# Designing a minibinder for the DUF659 domain-containing protein of Meloidogyne hapla

Target sequence: MSHPIWQIGLFDKRDKDIVECLELMDLKLSAGSIKGIKTHLFGKHKDSKYTEQYIRIEEGKSKQANTKITNYYTHSSGKLSVMDKNVINYIACCNIPFRIINHPTFKKLVRNMSDKLLGESHYRKNVLPEIYKIVKSKIKLEVKELEHICFTTDLWTADTTKDAFISLTATGVTATFTRKNYTLAIQKFSGTHTAEKIAEILTELLDQWGLKSHCFLTDSGANIVKVIHANLNYSYNSLGT

Starting binder: GRRSEIFRFFLRRFERAEEFDPSTFFLVLMFMEYAYDNGLSDEFDRLLSVLSSKSERGREMAEVFRRLFDSL

Structure prediction before any mutation:
Amino acid sequence: MSHPIWQIGLFDKRDKDIVECLELMDLKLSAGSIKGIKTHLFGKHKDSKYTEQYIRIEEGKSKQANTKITNYYTHSSGKLSVMDKNVINYIACCNIPFRIINHPTFKKLVRNMSDKLLGESHYRKNVLPEIYKIVKSKIKLEVKELEHICFTTDLWTADTTKDAFISLTATGVTATFTRKNYTLAIQKFSGTHTAEKIAEILTELLDQWGLKSHCFLTDSGANIVKVIHANLNYSYNSLGT
Amino acid sequence: GRRSEIFRFFLRRFERAEEFDPSTFFLVLMFMEYAYDNGLSDEFDRLLSVLSSKSERGREMAEVFRRLFDSL
């Protein structure tokens, strides 16, 4: 493609060294520098249709030039930067649906990671929620295929922040007899750690995943079963408490 | 102890991850946001180091997550 300055229909290159502005025919410009011709455009034709057209074309070429520079540094392996390839590889390796690569939020993520101008709020409000949604959908599908699903929960306090946390993990067996573990939630919570509050949180988490509990595994003995007493009424055969 | 139990929880999960399945990806995302909100960048870097040591894919994923963390 020719330079955008020649595409706007304002300048005519008469000789190797001379450019004419077709709107101001009395002015002759040096052909030796695009910078000089641009200075004329944005000075003498400020706010004109020519200036608007130039900007529109240059925005298109700028995006194309950035792609070319990126592809050069990736040893011409294709149209994608090293960063684009890394994100794509992670999605493919994480067994996430192939269509995520073309999803609008994924394309926004790739652009944002390549462009340092993006702020914290954009990633947290616009990009991460869509990534979470897609990843959760994939996990939900995989958990649905598990046999003999049991759930475990842990409570602990983070020493550095003093936050209390509760986790929910699904464990089951695939059709190929492979044991799988899925961390479904790690949630901060406040207030007292009563059995009723813990059961309420776990019930809400299971509902968010569309799962019903038949089994909670405990490796600390029967005491944890009593902490999850609400699920005992809905999901348990008696464990001898 | 002075050790973070949430850091140990994630560390154990990352050490046991055999492949980069959706569960591992989800786990890294959850800890990434927590670490950012609480100034735990050193802990996050250490978890990414575990991921990097597992494979070439792990190294690549750790680089992506580091950039995501820096963009938050």
């Amino acid at each position: 493609m020719s330079h955008p300055i020649w595409q706007i229909g304002l300048f005519d290159k008469r000789d190797k060294d001379i450019v004419e502005c077709l709107e101001l025919m009395d002015l002759k410009l040096s052909a030796g520098s695009i910078k000089g011709i641009k200075t004329h455009l944005f000075g003498k034709h400020k706010d004109s249709k020519y200036t608007e057209q130039y900007i529109r074309i240059e925005e298109g070429k700028s995006k194309q030039a950035n792609t070319k520079i990126t592809n050069y540094y990736t040893h011409s392996s294709g149209k994608l930067s090293v960063m684009d390839k890394n994100v794509i590889n992670y999605i493919a390796c994480c067994n996430i649906p192939f269509r995520i690569i073309n999803h609008p939020t994924f394309k926004k993520l790739v652009r944002n990671m390549s462009d340092k101008l993006l702020g914290e709020s954009h990633y947290r409000k616009n990009v991460l929620p869509e990534i979470y949604k897609i990843v959760k959908s994939k996990i939900k599908l995989e958990v649905k295929e598990l046999e003999h699903i049991c759930f475990t929960t842990d409570l602990w306090t983070a020493d550095t922040t003093k936050d209390a946390f509760i986790s929910l993990t699904a464990t089951g067996v695939t059709a190929t007899f492979t044991r799988k573990n899925y961390t479904l939630a790690i949630q901060k919570f406040s207030g007292t750690h009563t059995a009723e509050k813990i059961a309420e949180i776990l019930t809400e988490l299971l509902d968010q995943w569309g799962l019903k509990s038949h089994c909670f595994l405990t490796d600390s003995g029967a005491n944890i079963v009593k902490v999850i007493h609400a699920n005992l009424n809905y999901s348990y055969n008696s464990l001898g408490t | 102890g002075r050790r973070s139990e949430i850091f140990r929880f994630f560390l154990r999960r990352f050490e046991r991850a055999e492949e980069f399945d959706p569960s591992t990806f989800f786990l890294v995302l959850m800890f990434m946001e927590y670490a950012y909100d609480n100034g735990l960048s050193d802990e996050f870097d250490r978890l990414l180091s575990v991921l990097s040591s597992k494979s070439e894919r792990g190294r690549e994923m750790a680089e992506v997550f580091r950039r995501l963390f820096d963009s938050l």

All structures and binding outcomes here are computed predictions, and none is measured.

## Round 1: L29I

Can the L29I variant out-bind the starting design in the prediction? No, it falls short, so the start remains the working design.

L29, in binder helix 2, rests against target I131 and Y132, and its backbone hydrogen-bonds to Y132. With I29, no reliable pose emerges. Isoleucine is just as hydrophobic but branches closer to the backbone, which may spoil the fit or strain the helix.

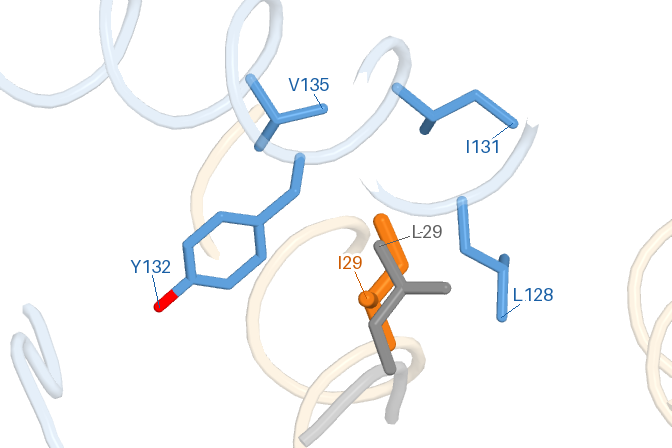
L29I near target L128, I131, Y132 and V135, with the old side chain gray, the new one orange and target residues blue. Dashes in these pictures mark polar contacts in a single prediction; the description keeps to bonds found in a majority of the models.

## Round 2: Y36F and R66Q

After Y36F and R66Q, is the binder predicted to attach better? Yes, and both substitutions enter the working design.

Y36, in helix 2, lies against target E120 and hydrogen-bonds to it. F36 lacks the hydroxyl and only grazes target R124. Position 66, in helix 4, makes no lasting contact either way. Elsewhere, binder R57 gains packing on target F98, while binder R13 loses its hydrogen bond to target T169. The bond to E120 appears dispensable, but the contacts do not clearly explain the gain.

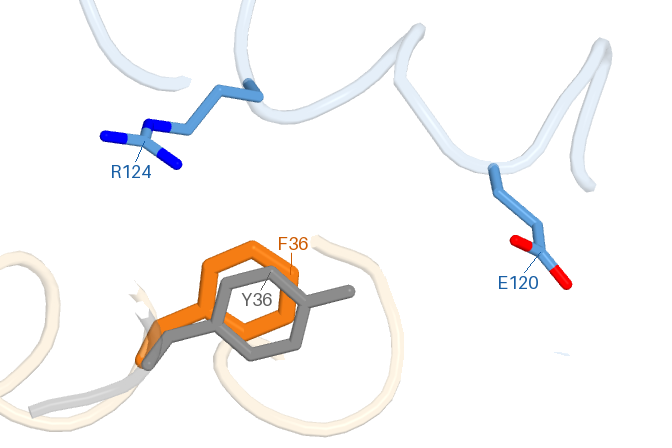
Y36F beside target E120 and R124.

## Round 3: R3L and M30N

Would R3L with M30N help or hurt the modelled interaction? Hurt, badly, and the pair is dropped.

Binder R3, in a loop, only brushes target T160. M30, in helix 2, has a backbone hydrogen bond to target Y132. The variant has no dependable pose. Short, polar asparagine is a poor helix former and may unsettle this stretch, though R3L could also contribute.

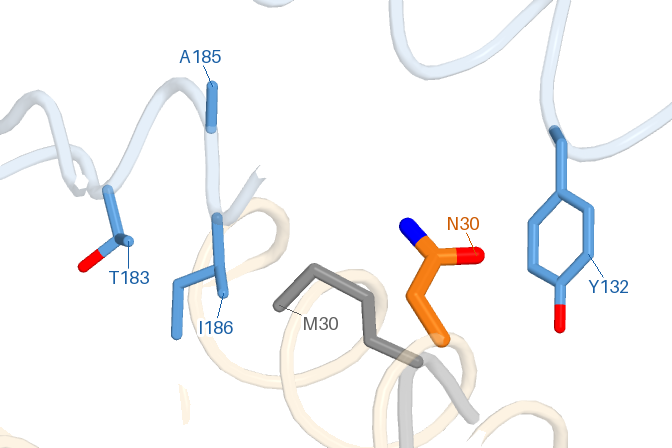
M30N among target Y132, T183, A185 and I186.

## Round 4: I6V, E33D and L40G

Does the variant with I6V, E33D and L40G lose or gain predicted affinity? It loses affinity, and the working design stands.

In helix 1, I6 touches target W156 and F165, whereas V6 reaches only F165. In helix 2, D33 keeps the salt bridge with target R124 but loses E33's packing on L128 and Y132 and its hydrogen bond to Y132. Loop position 40 has no stable contact before or after. The pose moves, and the shorter reach at 6 and 33 plausibly contributes to the loss.

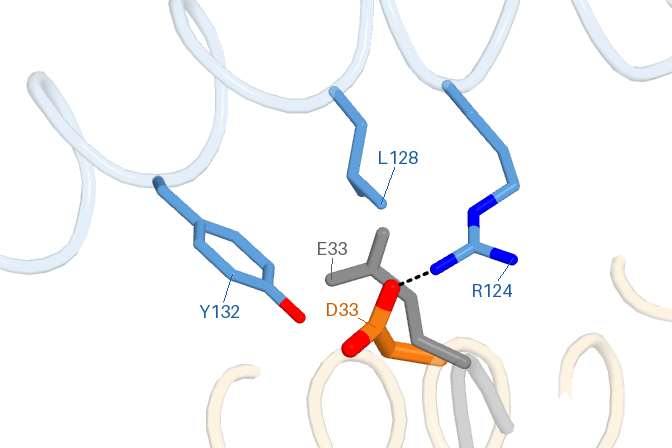
E33D with target R124, L128 and Y132.

## Round 5: F9L and N38G

Would the variant with F9L and N38G be expected to bind weaker or stronger? Much weaker, most likely, so neither is kept.

F9, in helix 1, lies against target W156, S167 and I186, and N38, in helix 2, touches target T161. The variant cannot be placed with confidence. Leucine gives up a broad aromatic face and glycine can loosen a helix, so either may be responsible.

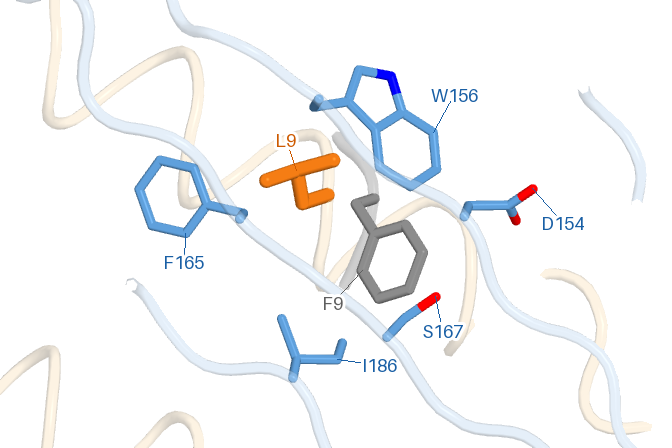
F9L near target W156, F165, S167 and I186.

## Round 6: R2E and L27F

Can the variant with R2E and L27F out-bind the working design? No, it is predicted to fall far short and is set aside.

Binder R2, in a loop, skims target T160, while L27, in helix 2, sits against target T183. No credible pose remains. A rigid ring may crowd the target strand at T183, but the charge reversal at position 2 is not ruled out.

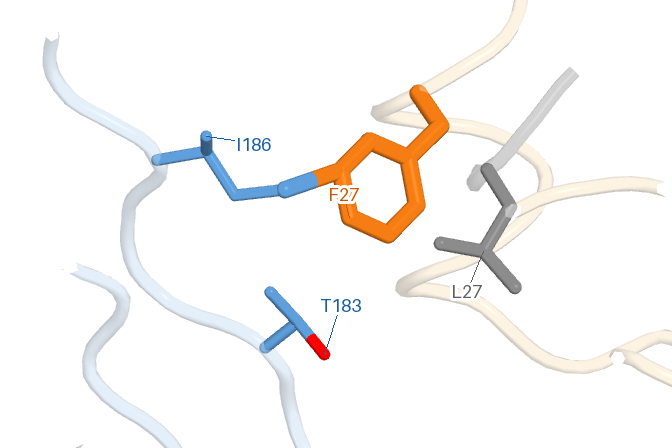
L27F beside target T183 and I186.

## Round 7: I6S, F25D and R57G

After I6S, F25D and R57G, does the binder attach better in the model? No, it attaches far less well, and all are discarded.

Binder I6 contacts target W156 and F165, F25 in helix 2 contacts I91 and V135, and R57 in helix 4 contacts F98. The variant finds no convincing pose. Each substitution strips packing surface from a hydrophobic partner, and burying aspartate is probably especially costly.

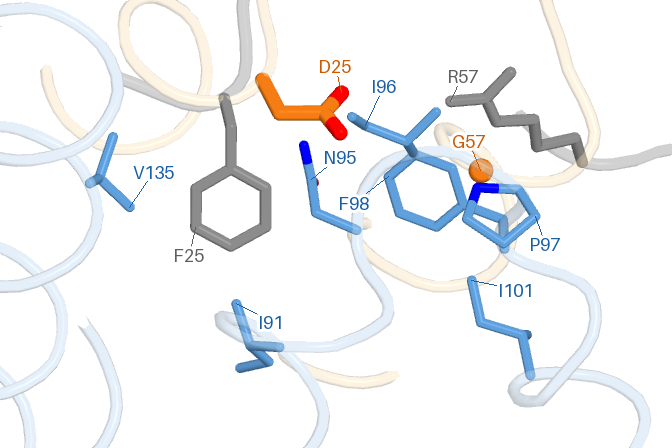
F25D and R57G near target I91, F98 and V135, with the variant laid onto the earlier design's pose.

## Round 8: R13E

Would R13E help or hurt the predicted interaction? Hurt, so the working design keeps its arginine.

R13, in helix 1, forms a salt bridge with target D154. E13 instead hydrogen-bonds to target T183, and binder V64 and L68 lose their packing on target F106 and M113. In this pose, the new hydrogen bond apparently does not repay those losses.

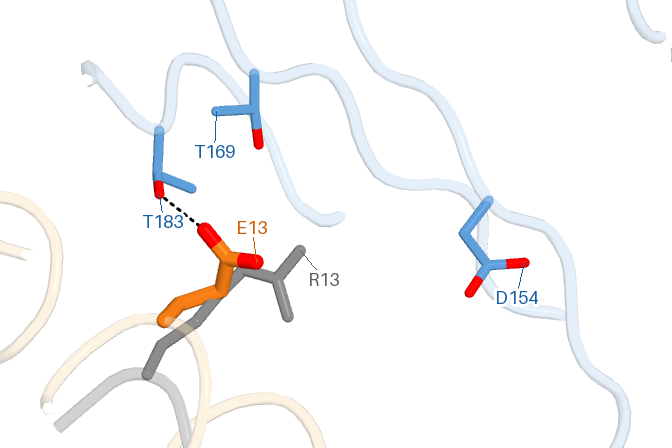
R13E with target D154, T169 and T183.

## Round 9: E5R, R57E and E63R

Does the variant with E5R, R57E and E63R lose or gain computed affinity? It loses affinity and is not carried forward.

Binder E5, in a loop, sits near the like charge of target D159, whereas R5 leans on W156. Position 57 trades target F98 for T67, and position 63 has no lasting contact either way. The pose shifts, adding a salt bridge from binder E19 to target K180. However, binder F25, F26 and M32 lose target I91, L184 and L128 respectively, which may outweigh the improved charge pairing.

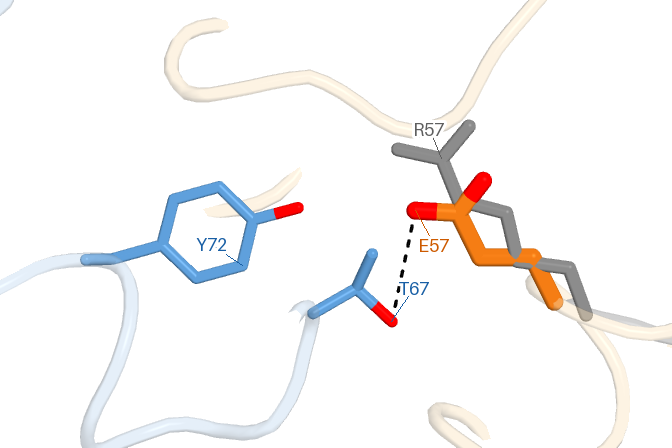
R57E near target T67 and Y72, with the old binder laid onto the new pose.

## Round 10: R67H and S71I

Would the variant with R67H and S71I bind weaker or stronger? Weaker, the prediction says, and the working design is unchanged.

Both positions lie in helix 4. R67 rests on target V110 and hydrogen-bonds to S114, while the shorter H67 holds no steady contact. S71 touches target Y123, but I71 only grazes E120. Binder R57 also loses target F98, suggesting that this helix sits less snugly.

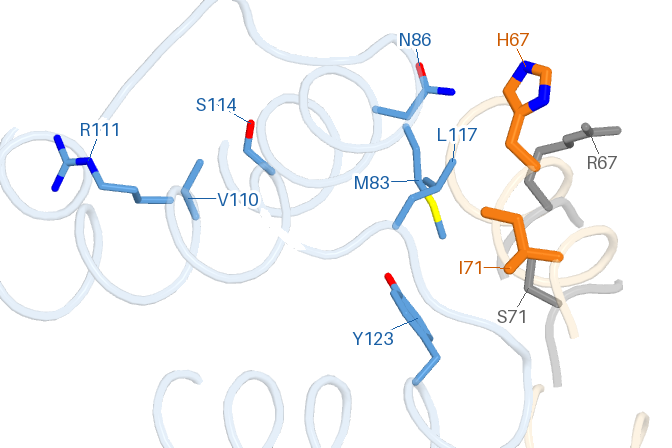
S71I and R67H near target V110, S114 and Y123.

## Round 11: E5D, P22V and F65I

Can the variant with E5D, P22V and F65I out-bind the working design? Yes, in the prediction it can, and it takes over that role.

D5 lightly touches target T157, without E5's close approach to D159. In helix 2, P22 contacts target K138, whereas V22 nestles against Y72 and I139. Position 65, in helix 4, has no stable target contact either way.

The pose shifts. Binder E19 pairs with target K180 and the backbone of binder F20 hydrogen-bonds to target Y72, though packing on target I91, F98 and I101 is lost. Those new polar contacts also appear in round 9, so they do not guarantee a gain. Valine's hydrophobic fit may help, but its effect is not isolated.

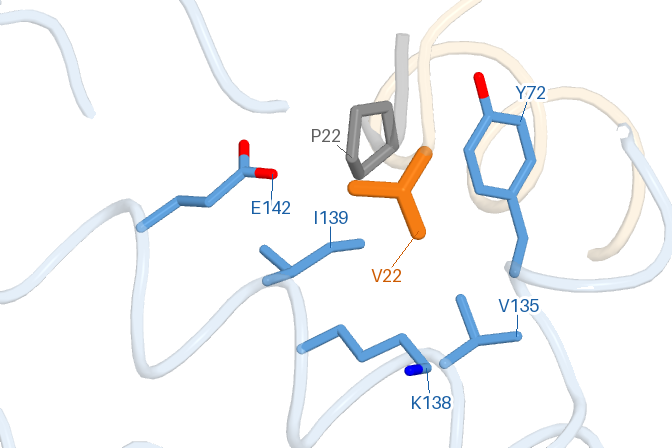
P22V among target Y72, K138 and I139, with the old binder laid onto the new pose.

## Round 12: D21S and E33A

After D21S and E33A, is the binder expected to attach better? No, far less well, and both are rejected.

Binder D21, in a loop, forms a salt bridge with target K180, which neutral S21 cannot. E33 packs against and hydrogen-bonds to target Y132, while A33 merely brushes L128. The pose moves, and binder E19, F20 and V22 lose their hold on target K180 and Y72. Removing polar anchors at separate sites probably explains the drop.

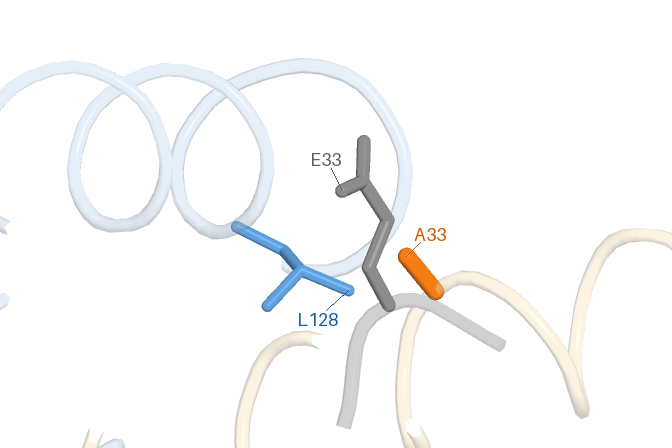
E33A near target L128, with the old binder laid onto the new pose.

## Round 13: F10M, F25R and L27E

Would F10M, F25R and L27E help or hurt the modelled interaction? Hurt, severely, so none is adopted.

Binder F10, in helix 1, touches target I186, and L27 touches T183. F25 now sits among target I69, Y72, Y73 and V135. The variant has no trustworthy pose. Together with round 7, this suggests that charge of either sign suits position 25 poorly, although other substitutions accompany it both times.

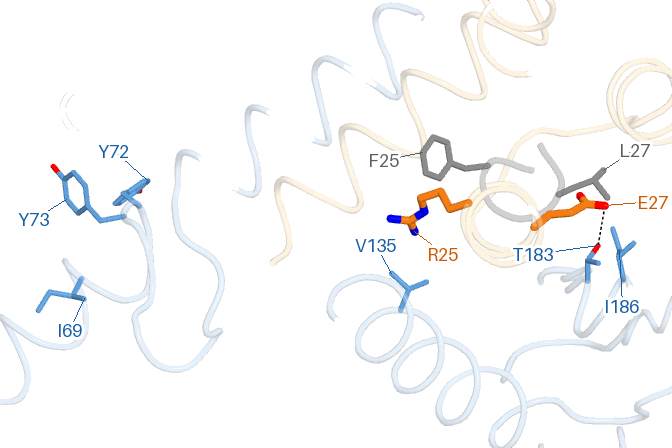
F25R and L27E with target I69, Y72, Y73, V135 and T183.

## Round 14: V22P, S41D and L51I

Does the variant with V22P, S41D and L51I lose or gain predicted affinity? It loses affinity, and the working design stays.

The restored proline leaves target Y72 and I139 for C94, N95, K138 and E142. Positions 41 and 51, in helix 3, have no lasting target contacts before or after. The pose shifts, breaking the bonds from binder F20 to target Y72 and from binder D21 to target K180. This supports valine at 22, though the helix 3 substitutions could act indirectly.

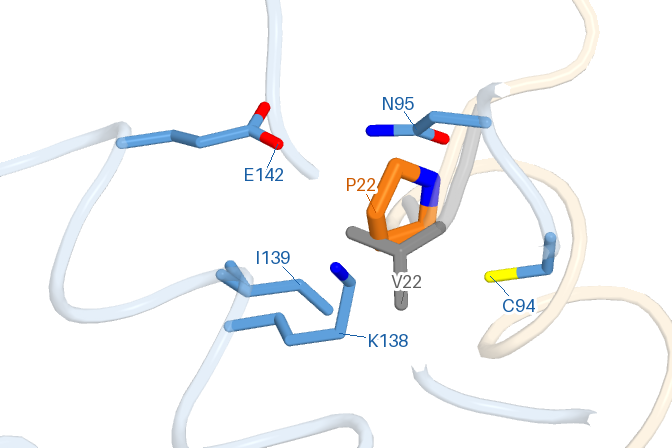
V22P near target C94, N95, K138, I139 and E142, with the old binder laid onto the new pose.

## Round 15: R13E

Would the R13E variant be predicted to bind weaker or stronger than the current working design? Stronger, most likely, and it becomes the working design.

Here R13 only skims target T169 and T183, and E13 skims T183. The new contacts lie elsewhere: binder S4 and I6 form backbone hydrogen bonds with the backbone of target T157, and binder D5 touches target D159. Unlike in round 8, there is no salt bridge with D154 to sacrifice, which may explain the opposite outcome.

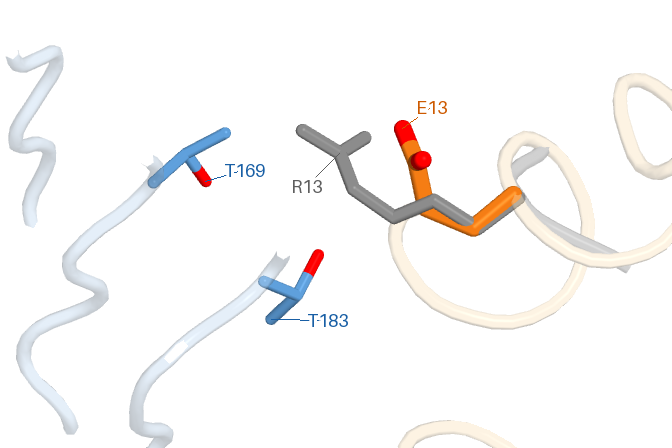
R13E beside target T169 and T183.

## Round 16: M30F and L68V

Can the variant with M30F and L68V out-bind the working design? No, its predicted binding falls far short, and it is dropped.

Binder M30 fits against target T183 and A185, while L68, in helix 4, lightly touches target F98 and I131. No reliable pose results. A rigid ring may not fit where flexible methionine does, and valine may weaken helix 4.

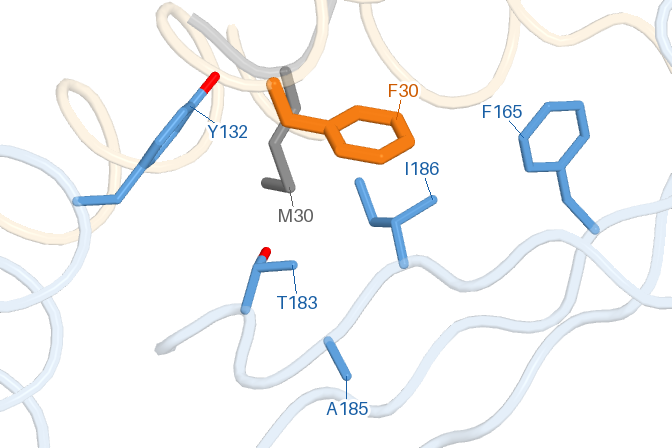
M30F among target Y132, F165, T183, A185 and I186.

## What the predictions favor

The best design comes from round 15 and carries E5D, R13E, P22V, Y36F, F65I and R66Q. It has a confidently modelled interface and is predicted to bind far better than the start.

Final binder: GRRSDIFRFFLREFERAEEFDVSTFFLVLMFMEYAFDNGLSDEFDRLLSVLSSKSERGREMAEVIQRLFDSL

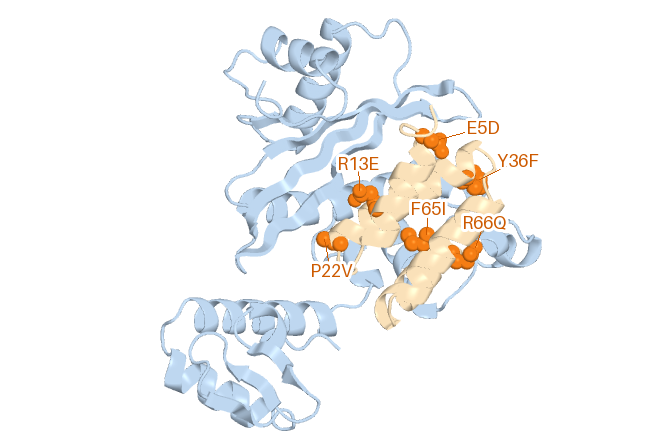
The final complex, with the target pale blue, the binder pale orange and side chains that differ from the start as orange spheres.

The predictions favor a hydrophobic face on binder helix 2. V22 and F25 pack around target Y72, F26 lies among target Y132, V135, I139, L184 and W209, and L29 meets target I131 and Y132. Binder L27 and M30 cover the target strand at T183 and A185. From helix 1, I6, F9 and F10 cover the patch around target W156, F165 and I186, next to the backbone pairing with T157.

Around this core, they favor acidic side chains: binder E19 and D21 for target K180, and E33 and D37 for target R124, with glutamate at 33 also reaching Y132. Position 13 depends on the pose, with glutamate preferred once arginine no longer pairs with target D154.

The predictions argue against isoleucine at 29. More tentatively, since these substitutions come in combinations, they discourage charge at 25, aromatic bulk at 27 or 30, asparagine at 30, proline at 22, and shorter side chains at 6, 9 or 33.